The surface this nanobody covers on its target, a RICIN domain-containing protein from Actinomycetes, is made of strands and their neighbouring loops. It offers nonpolar valine and leucine side chains among histidines, asparagines and charged residues.

Target sequence: MTGAPGRGAPPSPTKTTGAADSGRQIVGHGSNRCITIPSGNATAGQQIQIADCRNASGQRWTFGGDGTVRSLGMCLDVAGGSTADGARVRLATCNGRSSQRFKLNTAHDLVSIPADRCVDVVEMNTANGAPLQIWQCSGTDNQKWSLG

Starting nanobody: QVQLVESGGGLVQAGGSLRLSCAASGNTFRARFMGWYRQTPGSQRELVATILRRGGVFAGNTNYVDSVKGRFTISGDNAKNTVYLQMSSLKPEDTAVYYCNLKQESVVGPRLENYWGQGTQVTVSS

In silico complex, binder last:
Amino acid sequence: MTGAPGRGAPPSPTKTTGAADSGRQIVGHGSNRCITIPSGNATAGQQIQIADCRNASGQRWTFGGDGTVRSLGMCLDVAGGSTADGARVRLATCNGRSSQRFKLNTAHDLVSIPADRCVDVVEMNTANGAPLQIWQCSGTDNQKWSLG
Amino acid sequence: QVQLVESGGGLVQAGGSLRLSCAASGNTFRARFMGWYRQTPGSQRELVATILRRGGVFAGNTNYVDSVKGRFTISGDNAKNTVYLQMSSLKPEDTAVYYCNLKQESVVGPRLENYWGQGTQVTVSS
Repeated sequence: MTGAPGRGAPPSPTKTTGAADSGRQIVGHGSNRCITIPSGNATAGQQIQIADCRNASGQRWTFGGDGTVRSLGMCLDVAGGSTADGARVRLATCNGRSSQRFKLNTAHDLVSIPADRCVDVVEMNTANGAPLQIWQCSGTDNQKWSLG
Repeated sequence: QVQLVESGGGLVQAGGSLRLSCAASGNTFRARFMGWYRQTPGSQRELVATILRRGGVFAGNTNYVDSVKGRFTISGDNAKNTVYLQMSSLKPEDTAVYYCNLKQESVVGPRLENYWGQGTQVTVSS
């Protein structure tokens, strides 16, 4: 294992820092596609979608002990703090509010904690670009997620 | 442990057809997806097609990358624990190494574990 900033010994040539490798893809069971920041554009308000898993930086998510799910310095967020079916899942500046608290459980539900609702691909759409929302948990494949 | 054995690659002229096969062995009860990926030199491995599994059997739900829709068909045979890729109307841009993949739910968390075949070359001449 090499030290991060220590470039000490001649590297044996090919080492790189690991910050860009952090996080994991969240893979939808209905589609085998990944939760994605569109085009890697980490702007607040972006509608989160599924897209082909390419291990892109906007597809790598870190689950925080505070319940946040983070990519590119930003958080998954239920728009408007809504707890209703159909509320959009968007990208937002991490702000500590309950709308950003999620849990991926052993039944593969990605649950919005305050809403007690599952992250859901709208209308069971499996295509690239299909948007995410929260919805009453139903056990259907468009609401099931694994870390890939 | 899970092992994947691929067959069916080769050289074919544009417009032709090939059928790839991938037999899975070992305990695959928790497999969620099987499918095919392909890779050209200098590029990332990309999804070609997947088929969903539930409870040890193929569930029939399939997805394809857009560039192969209508030309490629993925299917499964439960008795042989084998996935197939029927490739038709092949084009030179389909030339790649094709890899069989199986994604299996981990017993200790919500993580998928990936298993890969060794890859089989498909070359489509113009």

Residues are numbered sequentially along each chain, not by an antibody scheme. All structures and binding outcomes here are computed, and none has been checked by experiment.

## Trial 1: F33Y and R111G

The starting design is the first running best. Its F33, in CDR1, rests against target H29 and N32, while R111, in CDR3, touches the like-charged target R24. Does the F33Y/R111G variant show enhanced affinity over the running best?

Prediction: No, greatly diminished. No reliable binding pose emerges, and either substitution could be responsible.

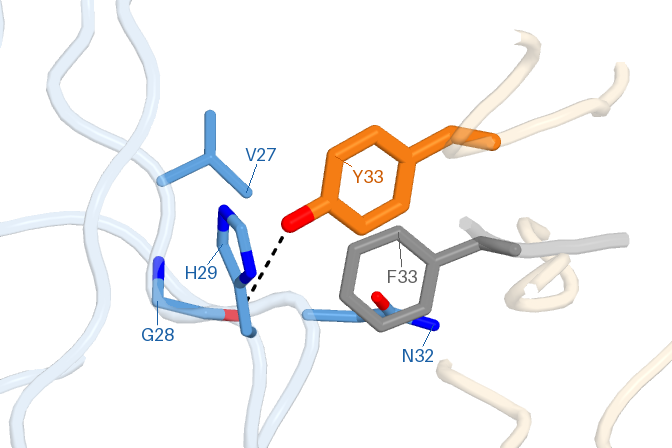
F33Y, with the old side chain gray, the new one orange, and target V27, G28, H29 and N32 blue. Only one of the repeated predictions is pictured each time, with dashes for its possible hydrogen bonds; the discussion ignores those that don't recur across predictions.

## Trial 2: L112E

Binder L112, in CDR3, contacts target V27 and S146 and shares a backbone hydrogen bond with target L147. Is the L112E variant worse at binding than the running best?

Prediction: Yes, far worse. The binder cannot be placed with confidence, probably because a carboxylate is costly to bury beside valine.

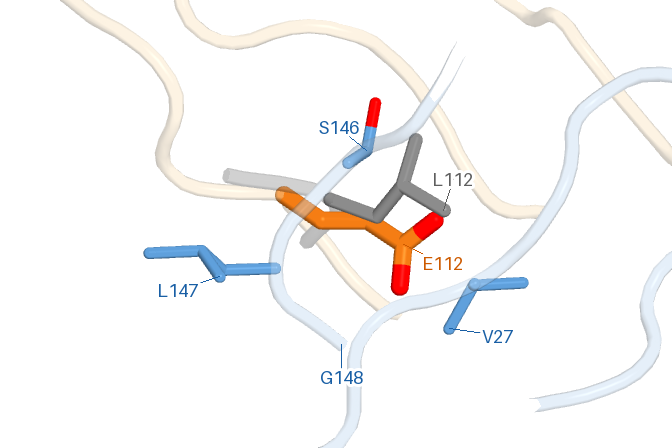
L112E overlaid on the earlier pose, with target V27, S146 and L147.

## Trial 3: R32H

Binder R32, in CDR1, lies against target H29 and hydrogen-bonds to it. How should the R32H variant be ranked against the running best in binding the target?

Prediction: Below it. The pose is uncertain; the shorter histidine may lack the reach to replace arginine's interactions.

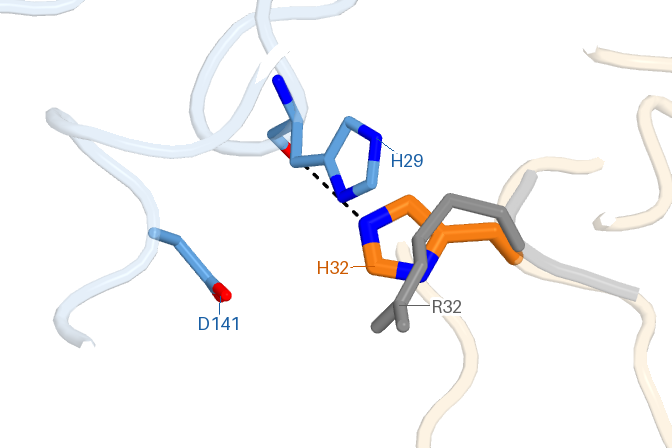
R32H with target H29 and D141.

## Trial 4: K103Y and P110N

In CDR3, binder K103 touches target N32. Binder P110 sits against target L104 and L147, its backbone hydrogen-bonded to target S146 and L147. Claim: the K103Y/P110N variant is a better binder than the running best. Agree or disagree?

Prediction: Disagree; it binds far worse, with no dependable pose. Losing proline's rigid ring may matter, but the two effects cannot be separated.

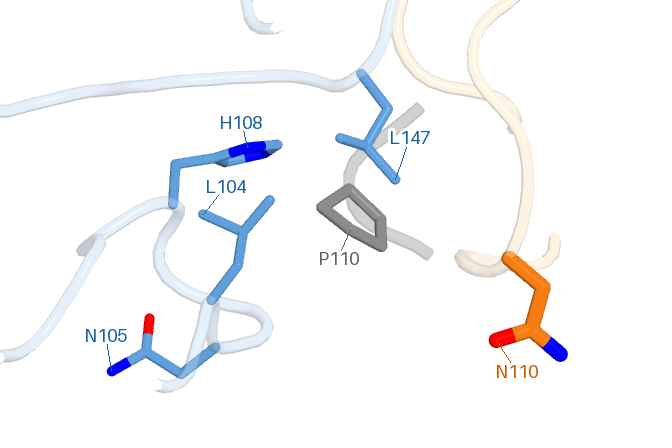
P110N overlaid on the earlier pose, with target L104, H108 and L147.

## Trial 5: F33W

F33W enlarges the binder ring that meets target H29 and N32. Does this variant show enhanced affinity over the running best?

Prediction: No, sharply diminished. Its placement is unresolved, suggesting that tryptophan is too bulky here.

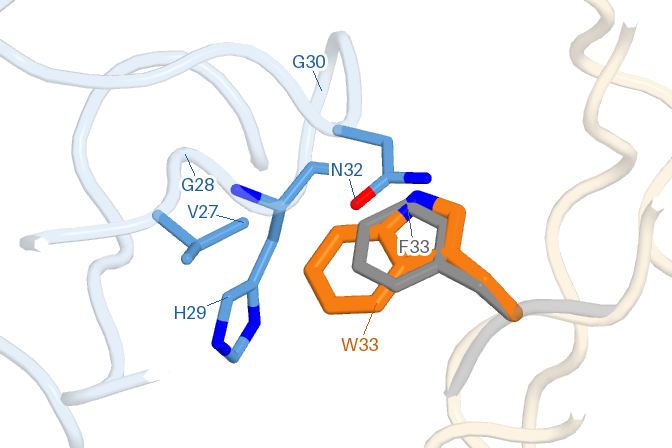
F33W overlaid on the earlier pose, with target H29, G30 and N32.

## Trial 6: P110G and L112F

Binder P110 touches target L104 and L147, and binder L112 touches target V27 and S146. Is the P110G/L112F variant worse at binding than the running best?

Prediction: Yes, much worse, with no trustworthy pose. Glycine could loosen CDR3, although this trial isolates neither substitution.

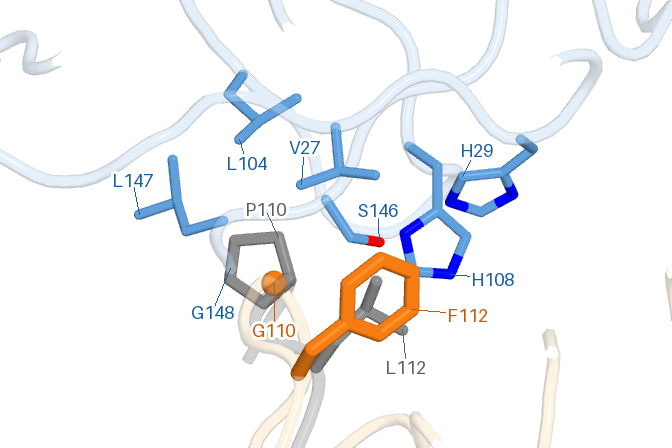
P110G and L112F with target V27, H29, L104, S146 and L147.

## Trial 7: F33N

F33N replaces the binder's aromatic contact with target H29 and N32 with a small amide. How should this variant rank against the running best?

Prediction: Far below it. No clear binding mode appears, plausibly because asparagine cannot supply the ring's broad packing surface.

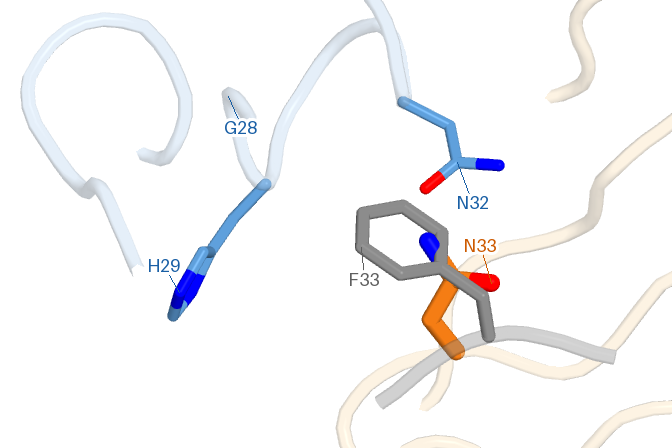
F33N with target G28, H29 and N32.

## Trial 8: L112R

L112R puts a positive charge where the binder's leucine meets target V27 and S146. Claim: this variant binds better than the running best. Agree or disagree?

Prediction: Disagree; it binds far worse, and its contacts cannot be assigned reliably. Together with L112E, this suggests that the patch tolerates neither charge.

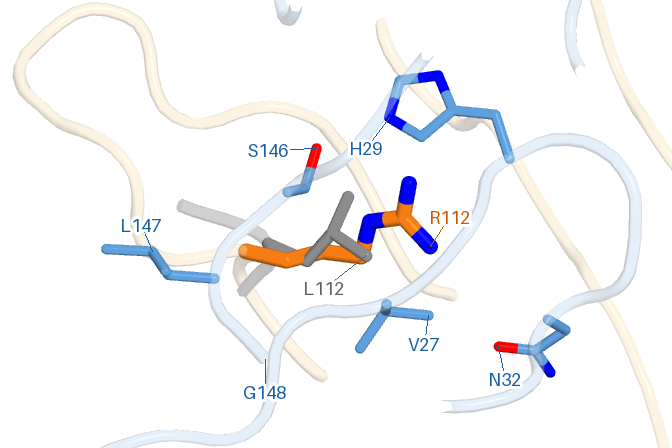
L112R overlaid on the earlier pose, with target V27, H29 and S146.

## Trial 9: R111Y

Binder R111 lies against target R24, bringing positive charges together. Does the R111Y variant show enhanced affinity over the running best?

Prediction: Yes, enhanced. The tyrosine contacts both R24 and L147 of the target. Binder T50 gains a hydrogen bond to target N32, while binder P110 loses its bond to target S146. Relief of repulsion and added packing probably explain the gain. R111Y is carried forward.

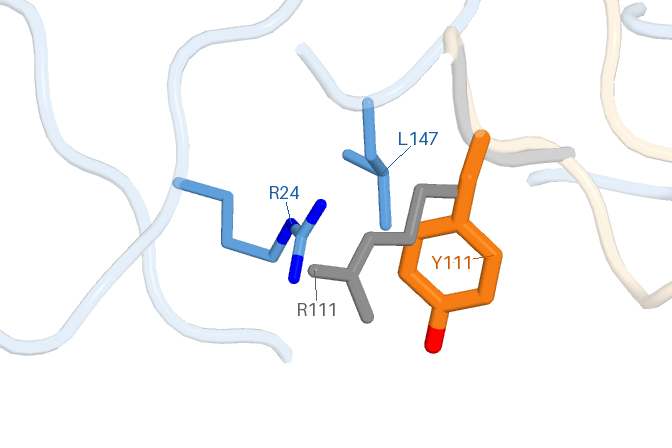
R111Y with target R24 and L147.

## Trial 10: L52S

Binder L52, in CDR2, only grazes target H29 and D141. Is the L52S variant worse at binding than the running best, which now carries R111Y?

Prediction: Yes, worse. Serine makes no consistent target contact, and the pose shifts. Hydrogen bonds from binder R32 to target H29 and from binder T50 to target N32 disappear, so the cost may be indirect.

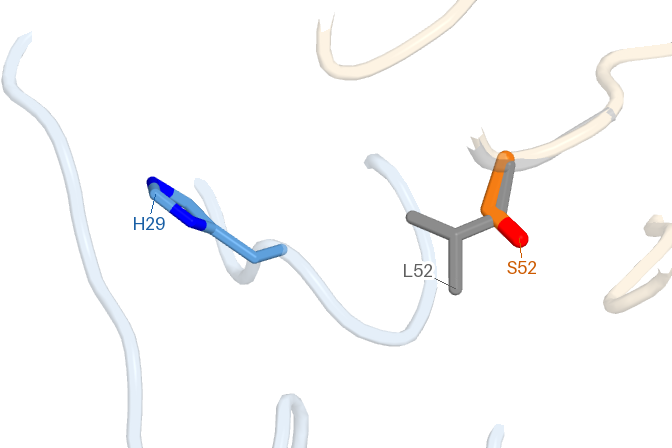
L52S with target H29, the old binder overlaid on the new pose.

## Trial 11: L52F

L52F enlarges the same binder side chain, which skims target H29 and D141. How should this variant rank against the running best?

Prediction: About level with it. In a shifted pose, the ring meets target G30 and S31. Binder N63 loses hydrogen bonds to target R33 and T126, and binder K103 leaves target N32. Gains and losses seem to cancel, and L52F is not kept.

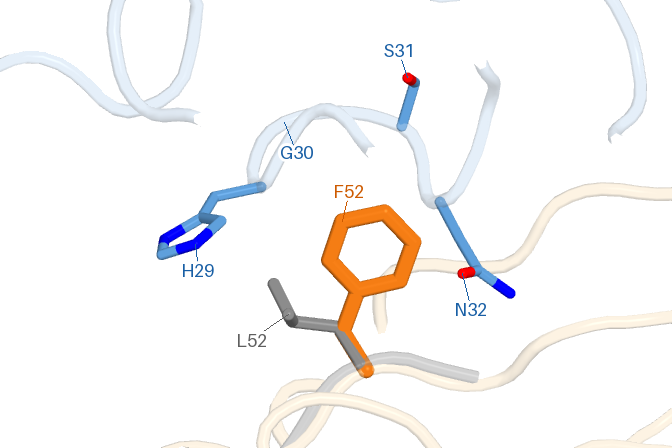
L52F with target H29, G30 and S31, the old binder overlaid on the new pose.

## Trial 12: F33H and R54H

Binder F33 contacts target H29 and N32, and binder R54, in CDR2, forms a salt bridge with target D141. Claim: the F33H/R54H variant binds better than the running best. Agree or disagree?

Prediction: Disagree; it binds far worse, without a credible pose. Histidine is more polar than phenylalanine and usually lacks arginine's charge, so either substitution could contribute.

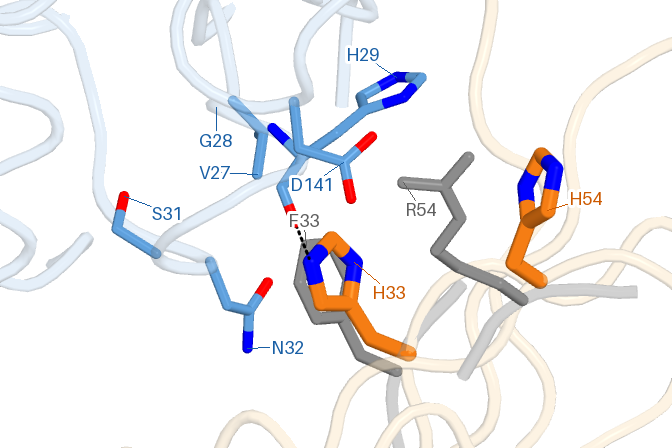
F33H and R54H with target H29, N32 and D141.

## Trial 13: F33L

F33L keeps a nonpolar binder side chain where phenylalanine touches target H29 and N32. Does this variant show enhanced affinity over the running best?

Prediction: No, greatly diminished, and the pose is in doubt. Hydrophobicity alone appears insufficient; the flat ring's shape probably matters.

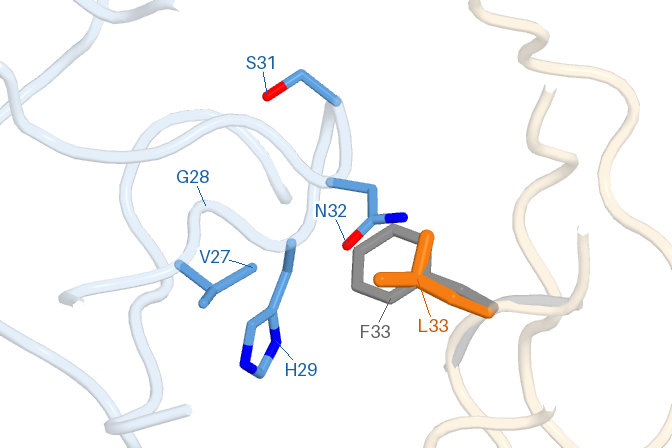
F33L overlaid on the earlier pose, with target H29, S31 and N32.

## Trial 14: L112F

Binder L112 rests on target V27 and S146, with a backbone hydrogen bond to target L147. Is the L112F variant worse at binding than the running best?

Prediction: No, it's better. Phenylalanine keeps those interactions and also reaches target H29. As the pose shifts, binder R32 and N63 lose hydrogen bonds to target H29 and T126, respectively, and binder Y111 leaves target R24. The broader packing likely outweighs these losses. This points to P110G as the liability in trial 6, although that variant also lacks R111Y. L112F is carried forward.

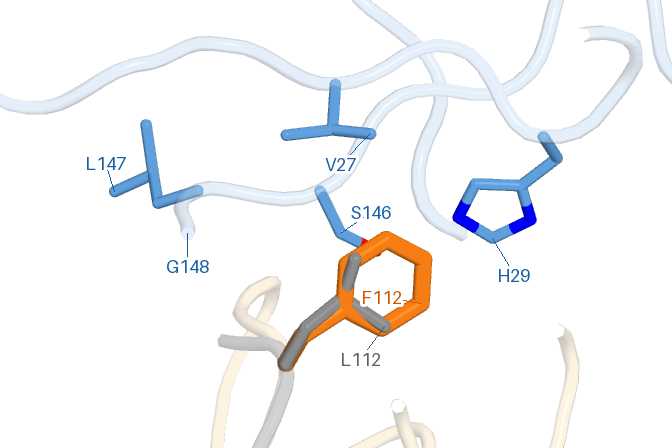
L112F with target V27, H29, S146 and L147.

## Trial 15: E105P

In the running best, now carrying R111Y and L112F, CDR3 residue E105 touches target H29. How should the E105P variant rank against it?

Prediction: Roughly level. The pose shifts, proline contacts target H29 and H108, and the backbone of binder G109 hydrogen-bonds to target H108. Binder N63 loses its bond to the target S31 backbone and its contact with target R33, perhaps offsetting those gains. The running best is unchanged.

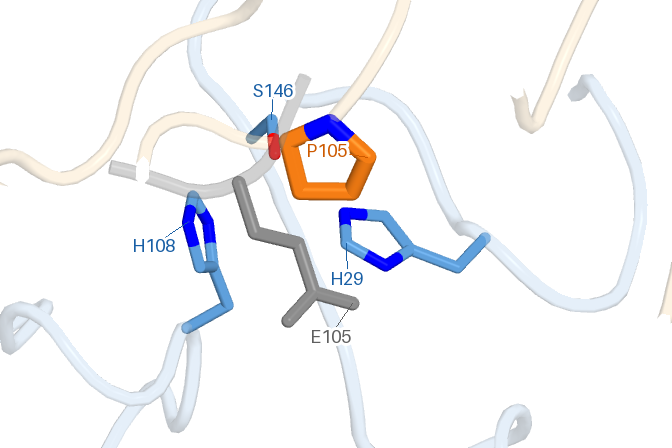
E105P with target H29, H108 and S146.

## Trial 16: Y111G and F112G

Binder Y111 leans on target L147, and binder F112 covers target V27, H29 and S146. Claim: the Y111G/F112G variant binds better than the running best. Agree or disagree?

Prediction: Disagree; it binds far worse, in a different pose. Binder G111 merely brushes target L147, while G112 brushes target R24 and lacks the backbone bond to L147. Removing both rings probably costs packing and loop rigidity.

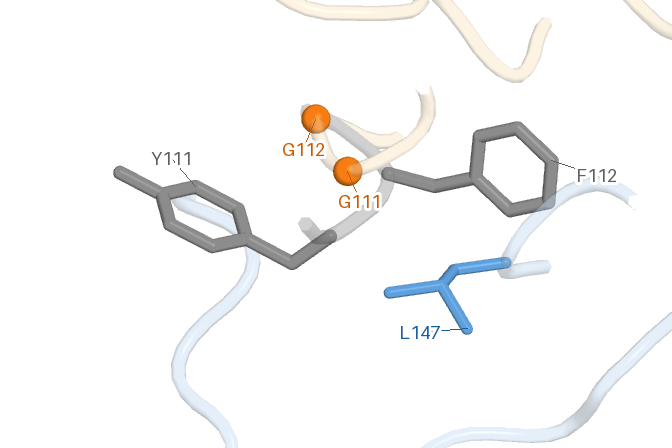
Y111G and F112G with target L147, the old binder overlaid on the new pose.

## Trial 17: L52N and E105P

Binder L52 lightly touches target H29 and D141, and binder E105 lies against target H29. Does the L52N/E105P variant show enhanced affinity over the running best?

Prediction: Yes, enhanced. Binder N52 just reaches target G30, P105 meets target H29 and H108, and the binder's G109 backbone bonds to H108. Binder R32 trades packing against target H29 for a hydrogen bond to its backbone, while binder N63 loses its target S31 bond and its packing against target R33.

Since E105P alone ranks level, L52N seems to contribute, independently or through the pairing, though its own slight contact does not explain how. Both substitutions are kept.

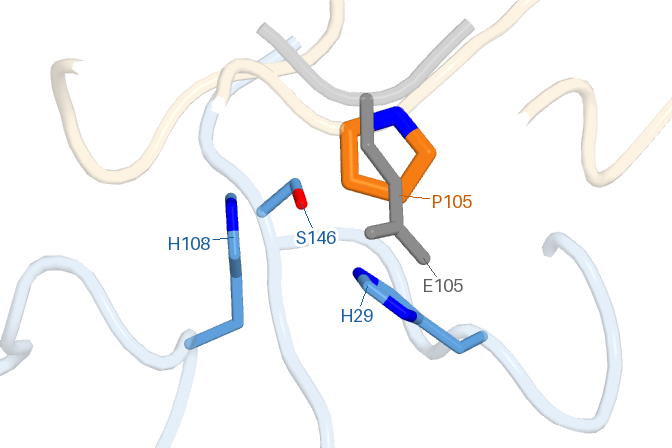
E105P with target H29, H108 and S146.

## What this target wants

The overall best design carries L52N, E105P, R111Y and L112F. It has a confidently modelled interface and is predicted to bind far better than the starting nanobody.

Its sequence: QVQLVESGGGLVQAGGSLRLSCAASGNTFRARFMGWYRQTPGSQRELVATINRRGGVFAGNTNYVDSVKGRFTISGDNAKNTVYLQMSSLKPEDTAVYYCNLKQPSVVGPYFENYWGQGTQVTVSS

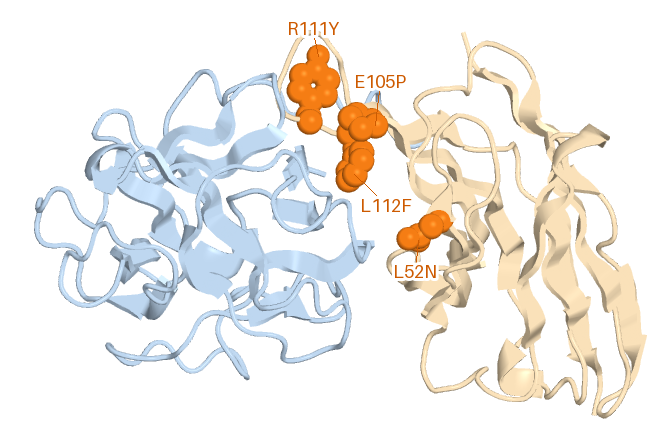
The whole final complex, with the target pale blue, the binder pale orange and side chains that differ from the start as orange spheres.

The predictions favor a CDR3 with uncharged aromatic side chains: Y111 against target L147, and F112 across target V27, H29 and S146. The backbones of binder P110 and F112 hydrogen-bond to target L147, and P110 also rests on target L104. Binder P105, against target H29 and H108, is favored when paired with N52.

Elsewhere in the binder, they favor phenylalanine at 33, against target H29, S31 and N32, and arginine at 32. Binder R32 and R54 both form salt bridges with target D141, though R54, like P110, is never changed alone.

The binder substitutions they disfavor are a charge at 112, serine at 52, histidine at 32, loss of both rings at 111 and 112, and a bulkier, polar or aliphatic replacement for F33.